The starting design is a 126-residue nanobody, modelled with all three CDR loops against its target, a CdiI immunity protein domain-containing protein from Paracoccaceae.

Target sequence: MNRAEYEKQMISAAILVFMGYLSHESRLCPALLEDHVDAETGEVFPHGWMARVTDAFCAGRLNQTERDTLLHEAEKHLKPEDDSLSNLIAVSFVENLPPPQEQGYKLIAGYPALLRQYAIVFGTR

Starting binder: QVQLVESGGGLVQAGGSLRLSCAASGRTSSIYDIGWFRQAPGKEREIVGAIKWAGGRTYYADSVRGRVTISRDYAQNTVYLQMNSLKPEDTAVYYCAARVFEPNGYFLSIKPYDYWGQGTQVTVSS

The predicted pose of the binder on its target:
């Protein structure tokens, strides 16, 4: 396996830091991380994890501090660049929010990058 | 690698209902979504609908909207296509297919489905 192939098969460090911060330092979604890491190999499945975090967020299972931390970190790391962390947030957080017919945009009110991505995903331009 | 096996096809009278199953195995944690497709004789394969593996958000083609429902059983790694009010025009081979995340956790927003089942025949008689 050459270096380029190896790097394609390695999870982004930015994703690992993001997951670690939200799961450990901020105590967000404590029960979800273990379902998305292979204990034997250390292989991580961030999109499944993010989707489960999003489910908890939409269902009102996060307290106010957890919701604010999630939104702040997602907003901070969602960039126009096509990087893997932005992709994680776009695909597995924003894409999984309720559609405009269910007023999903209200859940991310006050977060312009998230709202911009929401408009892209749901075609509300 | 993901393996998909469809089942539940058969002969049904117009106006009837049928439930298809798509059993997924292998590295199912890598799945982004499962799509249902159909191909009638002499026609191109067309999407019926899809369900995101995580979160369960669904999409339906306009041609079947209101008559089909896609759902997932997380415990069984199985996706279902419930079809109601069947018409002879629904006669086709039905396929399920999976799109997966790249090993590095990235998803290419516009890509073909990576893994396909063998198909199951649905025949709707008048």
């Amino acid at each position: 396996m050459n270096r380029a192939e190896y790097e394609k098969q390695m999870i982004s460090a930015a994703i690992l830091v993001f997951m670690g911060y939200l799961s450990h330092e901020s105590r967000l979604c404590p029960a979800l991380l273990e379902d998305h890491v292979d204990a034997e190999t250390g292989e991580v499945f961030p999109h499944g994890w993010m989707a489960r975090v999003t489910d908890a967020f939409c269902a009102g299972r996060l307290n106010q501090t957890e919701r604010d931390t999630l939104l702040h970190e997602a907003e901070k790391h969602l960039k126009p660049e096509d990087d893997s962390l932005s992709n994680l947030i776009a695909v597995s957080f924003v894409e999984n929010l309720p559609p405009p017919q269910e007023q999903g945009y209200k859940l991310i009110a006050g977060y312009p990058a998230l709202l911009r991505q929401y408009a892209i995903v749901f075609g509300t331009r | 690698q993901v393996q998909l096996v469809e089942s539940g096809g058969g002969l049904v009278q117009a106006g009837g209902s049928l439930r298809l199953s798509c059993a997924a195995s292998g590295r199912t944690s890598s799945i982004y979504d499962i799509g249902w497709f159909r191909q009638a004789p002499g026609k191109e394969r067309e999407i019926v609908g899809a369900i995101k593996w995580a979160g369960g958000r669904t999409y339906y083609a306009d041609s079947v909207r209101g008559r089909v429902t896609i759902s997932r059983d997380y415990a069984q790694n199985t996706v279902y296509l419930q079809m109601n009010s069947l018409k002879p025009e629904d006669t086709a081979v039905y396929y399920c297919a999976a799109r997966v995340f790249e090993p590095n956790g990235y998803f290419l927003s516009i890509k073909p489905y990576d893994y396909w089942g063998q198909g199951t025949q649905v025949t709707v008689s008048s």

CDR1 lies against target E43, F45, V91 and E95, CDR2 reaches V91, E95 and N96, and CDR3 meets Q9, H47 and the stretch from D82 to N87. Nothing here is measured in a lab: every structure and every effect is a computed prediction. Each variant is made from, and compared with, the baseline, the best design so far.

## Positions 52 and 55

Binder K52 forms a salt bridge with target E95 and hydrogen-bonds to N96 and the V91 backbone, while binder G55 grazes target D55. Do K to S at position 52 and G to N at position 55 together improve the fit?

No, predicted binding worsens, and the baseline stays. The variant cannot be placed reliably on the target. Losing lysine's charge and reach is a plausible cause, but this variant cannot separate the two swaps.

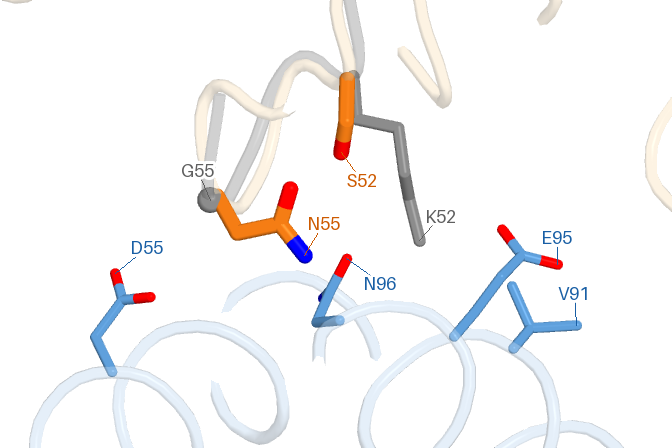
K to S at 52 and G to N at 55 are laid onto the earlier pose, with old side chains gray, new ones orange, and target D55, V91, E95 and N96 blue. The close-ups each come from a single predicted structure, whose polar contacts are dashed; only those that persist from model to model count as bonds in the text.

## Position 104

In CDR3, binder N104 only brushes target K8, M10, I11 and S12. Is N to T at position 104 an upgrade?

No, it is predicted to be a sideways move and is not kept. Threonine skims target Q9, I11, V44 and P46. CDR3 gains packing on target E43, F45 and G48 while CDR1 loses contacts with E43, F45 and V91, so the changes may cancel.

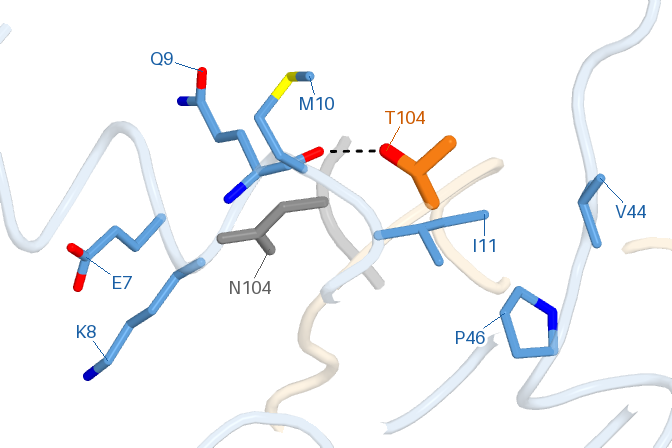
N to T at 104 is shown with target E7 through I11, V44 and P46.

## Position 52 alone

Binder K52, in CDR2, pairs its positive charge with target E95. Is binding preserved with K to L at position 52?

No, predicted binding is reduced, no reliable pose emerges, and the swap is dropped. Leucine offers hydrocarbon bulk without a charge or side-chain hydrogen bonds, which suggests that lysine's amino group matters here.

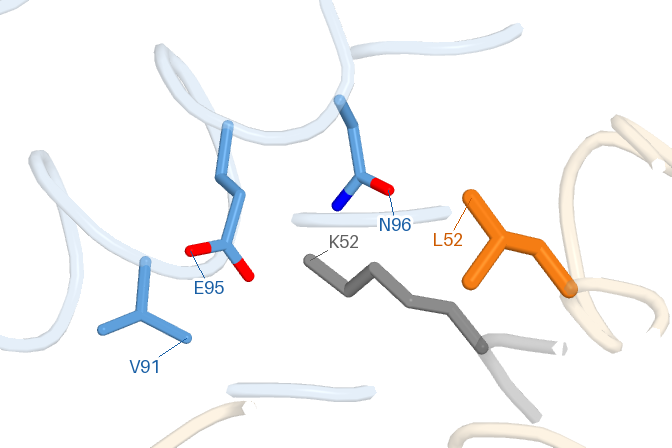
K to L at 52 is shown with target V91, E95 and N96.

## Position 55

Binder G55, also in CDR2, has no side chain and hardly meets target D55. Does G to V at position 55 send binding up, down or leave it flat?

Up, by prediction, and V55 joins the baseline. Valine rests against target N96. Binder Y32 gains packing on target E95, and binder Y74 on target R52, though K52 loses its bond to the target V91 backbone. The branched side chain probably fills space that glycine leaves empty.

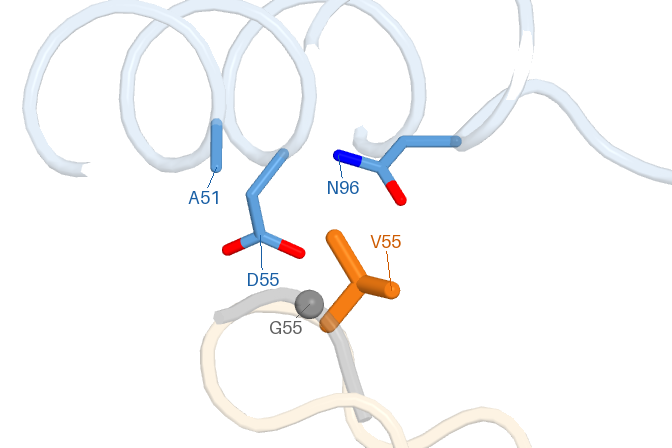
G to V at 55 is shown with target A51, D55 and N96.

## Position 104 again

In this baseline, binder N104 leans on target K8, and their backbones share a hydrogen bond. Does N to Q at position 104 improve complementarity?

No, modelled binding is about unchanged, and N104 stays. Glutamine lightly touches target M10, I11, V44 and P46. Binder F107 gains packing on target H47, while Y32 loses packing on target E95. With threonine also neutral, this position seems tolerant of different polar side chains.

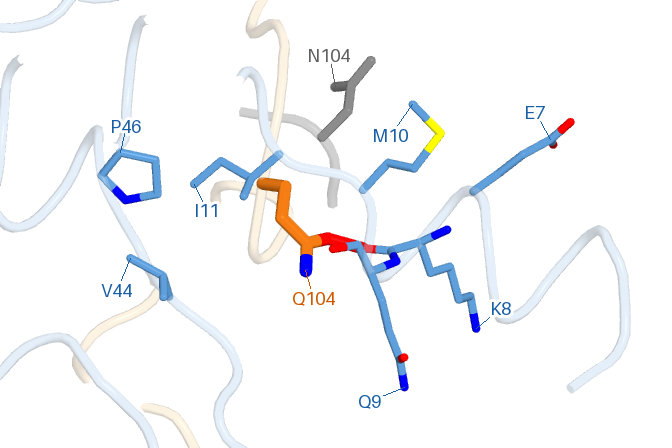
N to Q at 104 appears beside target E7 through I11, V44 and P46.

## Position 55 again

Binder V55 sits against target N96. Is V to A at position 55 an upgrade over the baseline?

No, it is a large predicted downgrade, so valine stays. Alanine still touches N96, but binder Y32 and Y74 lose their packing on target E95 and R52, the same contacts that arrive with valine. Valine's bulk may help seat the surrounding interface in a way that neither glycine nor alanine can.

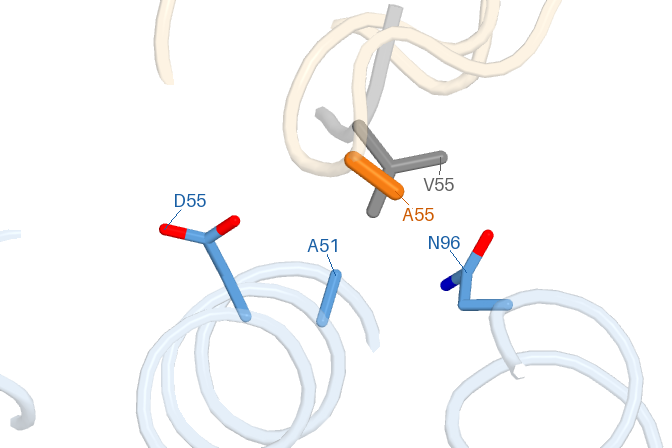
V to A at 55 appears beside target A51, D55 and N96.

## Position 103

Binder P103, in CDR3, just grazes target K8 and I11. Is binding preserved with P to W at position 103?

No, predicted binding is greatly reduced, the variant finds no settled placement, and proline stays. Such faint contacts do not explain the loss. Proline may shape the loop, or tryptophan may be too large to fit.

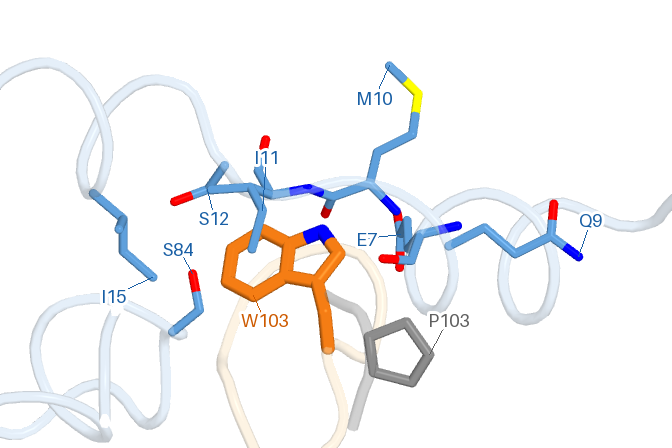
P to W at 103 is laid onto the earlier pose, near target Q9 through S12, I15 and S84.

## Asparagine at position 52

Binder K52 still has its salt bridge to target E95 and its hydrogen bond to N96. With K to N at position 52, is binding up, down or flat?

Sharply down, as computed, with no dependable pose, and lysine stays. Asparagine can hydrogen-bond but is shorter and neutral, so polarity alone appears insufficient.

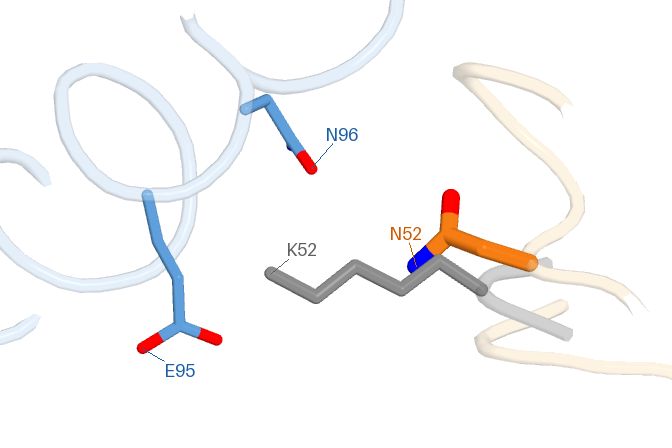
K to N at 52 is shown with target E95 and N96.

## Position 32

In CDR1, binder Y32 lies against target V91 and E95 and hydrogen-bonds to E95. Does Y to P at position 32 improve complementarity?

No, predicted binding worsens, and tyrosine stays. Proline makes no lasting target contact. Binder K52 loses its salt bridge and S29 leaves target F45, apparently outweighing new contacts with target D38, G48 and R52. Proline lacks tyrosine's reach and may also bend the loop.

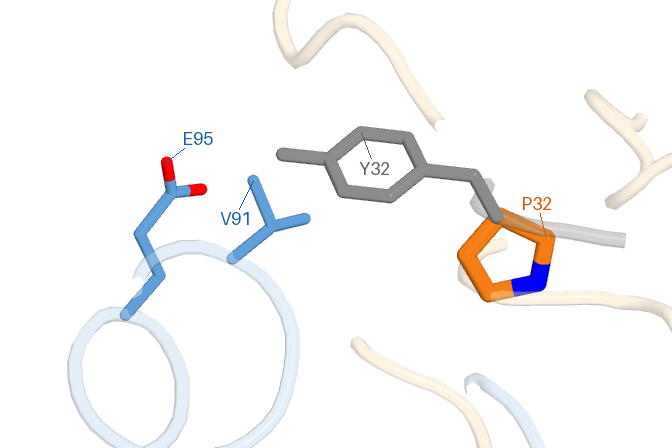
Y to P at 32 is shown with target V91 and E95.

## Position 32 again

Binder Y32 offers a ring and a hydroxyl to the patch around target V91 and E95. Is Y to H at position 32 an upgrade?

No, it is a modelled downgrade and is dropped. Histidine only skims those two residues, and binder A54 and Y74 lose their packing on target A51 and R52. The smaller ring probably cannot span the gap.

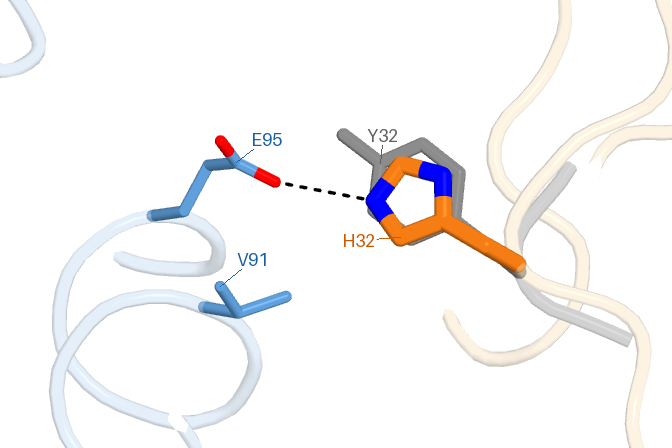
Y to H at 32 appears beside target V91 and E95.

## Positions 52 and 112

Binder K52 holds target E95 and N96, whereas binder P112, in CDR3, has no consistent target contact. Is binding preserved with K to L at position 52 and P to L at position 112?

No, predicted binding falls steeply, no reliable pose emerges, and neither swap is kept. Leucine at 52 is unfavorable by itself in the starting design, making it the likelier cause, but the share of position 112 is unknown.

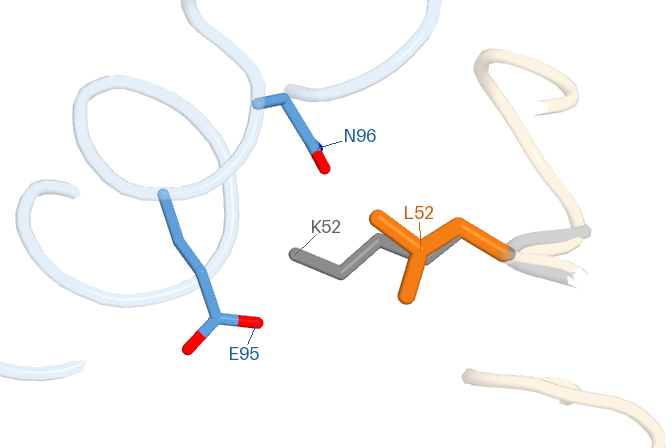
K to L at 52 is laid onto the earlier pose beside target E95 and N96.

## Positions 32 and 101

Binder Y32 meets target V91 and E95, and binder F101, in CDR3, rests on target H47. With Y to K at position 32 and F to N at position 101, is binding up, down or flat?

Far down, by prediction, and the baseline stands. The variant's placement is uncertain. Removing two aromatic rings probably costs packing surface, though neither swap can be singled out.

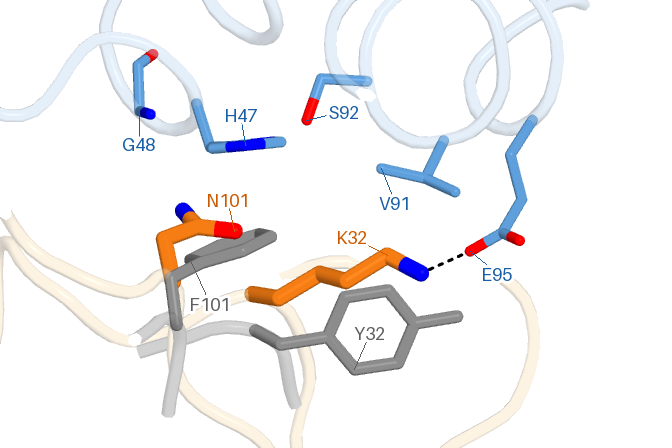
Y to K at 32 and F to N at 101 are shown with target H47, G48, V91, S92 and E95.

## Positions 101 and 107

Binder F101 touches target H47, while binder F107, also in CDR3, leans on target V91 and bonds through its backbone to N87. Do F to Y at position 101 and F to R at position 107 improve the fit?

Yes, predicted binding improves, and both join the baseline. The pose shifts. Y101 lies against target H47, V91 and S92 and hydrogen-bonds to N96. R107 bonds through its backbone to target E95, and both touches V121 and bonds to its backbone. Binder R57 gains contacts with target N96 and P98, and binder Y74 with target H36, while binder K52 loses its salt bridge and its bond to target N96. The new polar groups probably favor this different seating, but the credit belongs to the pair.

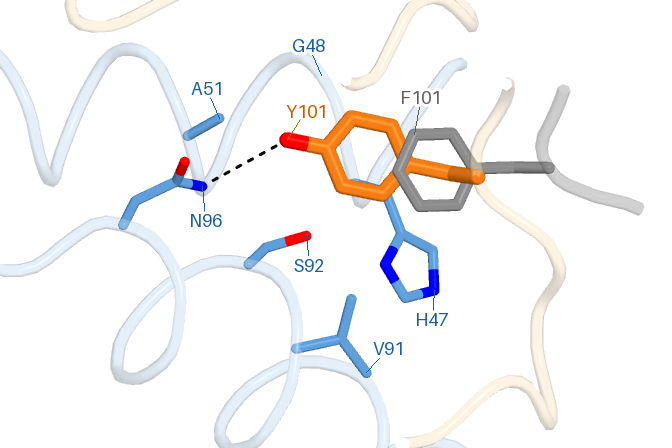
F to Y at 101 is shown with target H47, G48, A51, V91, S92 and N96.

## Position 108

Binder L108, in CDR3, rests on target V91 and bonds through its backbone to E95. Is L to Y at position 108 an upgrade?

Yes, it is a computed upgrade and is carried forward. Tyrosine hydrogen-bonds to target Q117 and lies against I120. Binder R107 leaves target V121 for the backbones of K79 and E81, and binder G105 gains a backbone bond to target N87. A ring tipped with a hydroxyl plausibly suits this partly hydrophobic, partly polar helix surface.

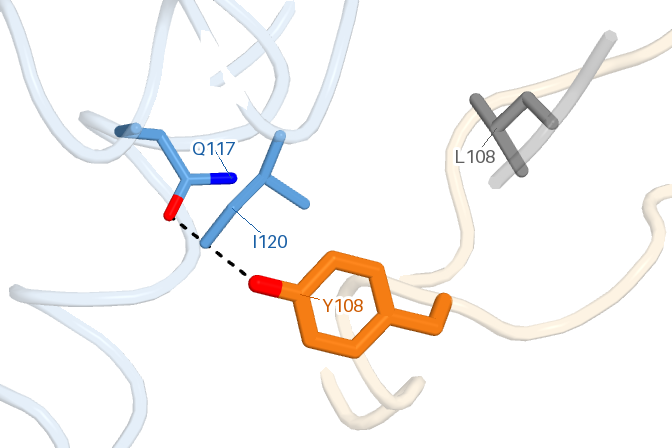
L to Y at 108 appears with target Q117 and I120, the old binder laid onto the new pose.

## Position 29

In CDR1, binder S29 sits against target F45. Is binding preserved with S to N at position 29?

Preserved and improved, by prediction, so N29 enters the baseline. Asparagine keeps the contact with target F45, adds H36 and hydrogen-bonds to the D35 backbone. Its amide likely reaches partners too distant for serine.

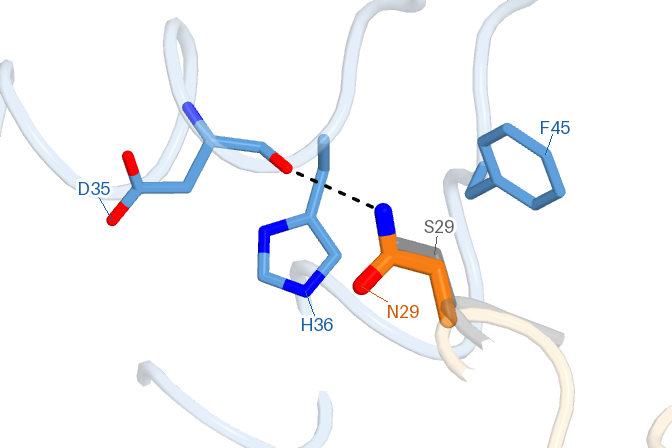
S to N at 29 is shown with target D35, H36 and F45.

## Position 107 alone

Binder R107 now hydrogen-bonds to target S86, N87, Q117 and the backbones of K79 and E81, and lies along S86 and A90. With R to F at position 107, is binding up, down or flat?

Steeply down, as modelled, so arginine stays. The pose shifts, with phenylalanine against target H47 and V91 and its backbone bonded to N87. Some starting contacts return, but binder Y101 loses target V91 and N96. A ring cannot replace arginine's hydrogen bonds, which appear to hold the newer pose.

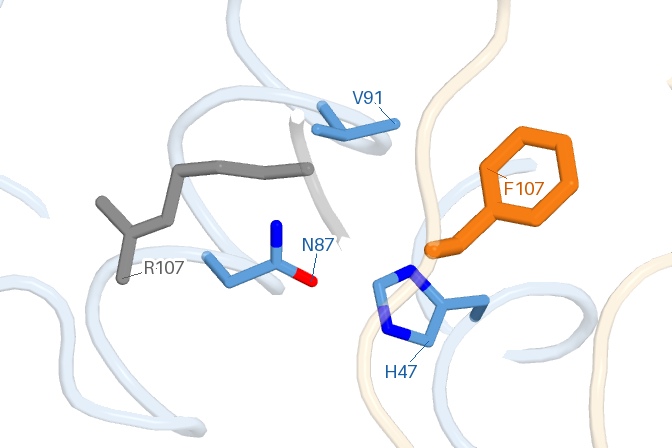
R to F at 107 appears with target H47, N87 and V91, the old binder laid onto the new pose.

## Position 27

Binder R27, in CDR1, forms a salt bridge with target E43 and leans on F45. Does R to Y at position 27 improve complementarity?

No, predicted binding worsens greatly, and the swap is dropped. Tyrosine keeps the packing on F45 but loses the salt bridge, suggesting that the charge matters here.

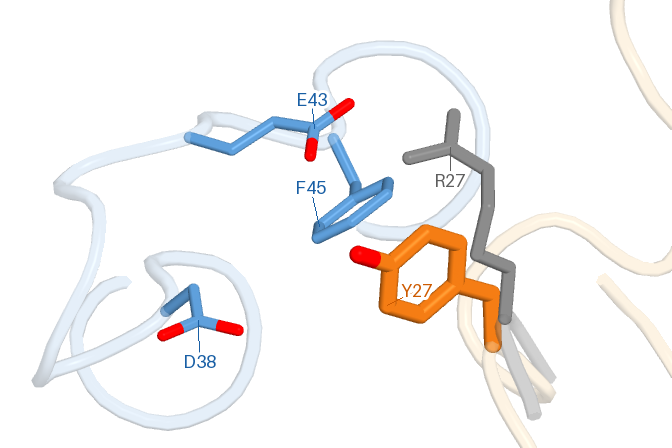
R to Y at 27 is shown with target D38, E43 and F45.

## Position 101 alone

Binder Y101 lies against target H47 and V91 and hydrogen-bonds to N96. Is Y to S at position 101 an upgrade?

No, it is a predicted downgrade, and tyrosine stays. Serine keeps only H47, and binder A54 loses its backbone bond to target R52. The hydroxyl seems to need the ring to carry it as far as N96.

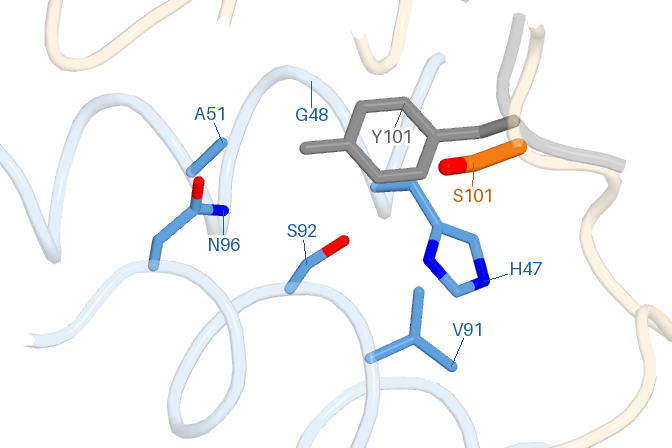
Y to S at 101 appears beside target H47, G48, A51, V91, S92 and N96.

## The resulting design

The best design carries N29, V55, Y101, R107 and Y108. It is predicted to bind far better than the start, with a confidently modelled interface.

Final binder: QVQLVESGGGLVQAGGSLRLSCAASGRTNSIYDIGWFRQAPGKEREIVGAIKWAVGRTYYADSVRGRVTISRDYAQNTVYLQMNSLKPEDTAVYYCAARVYEPNGYRYSIKPYDYWGQGTQVTVSS

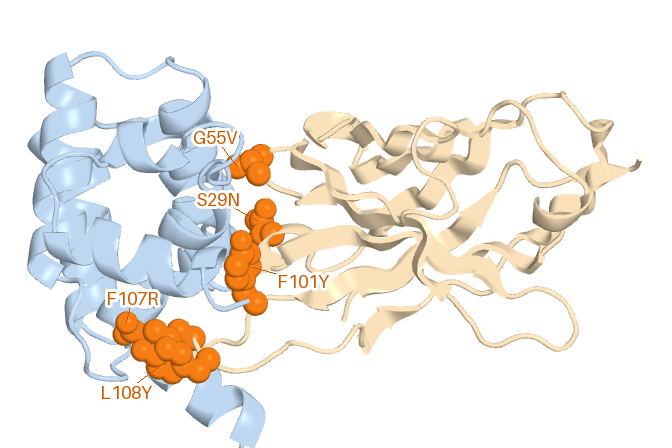
The final complex shows the target in pale blue, the binder in pale orange and the side chains changed from the start as orange spheres.

In CDR3, the predictions favor a long hydrogen-bond donor, arginine, at 107, and tyrosines at 101 and 108, where rings meet target H47, V91 and I120. In CDR1, they favor a positive charge at 27 facing target E43 and an amide at 29 reaching the target D35 backbone. They also favor tyrosine at 32 and lysine at 52, both near target E95, and a branched hydrophobic residue at 55 against target N96, although these three preferences are tested only before the pose shifts. Binder position 104 tolerates other polar residues without gain.

The predictions disfavor shorter side chains at 32, 55 and 101, loss of the positive residues at 27, 52 and 107, and tryptophan in place of the proline at 103.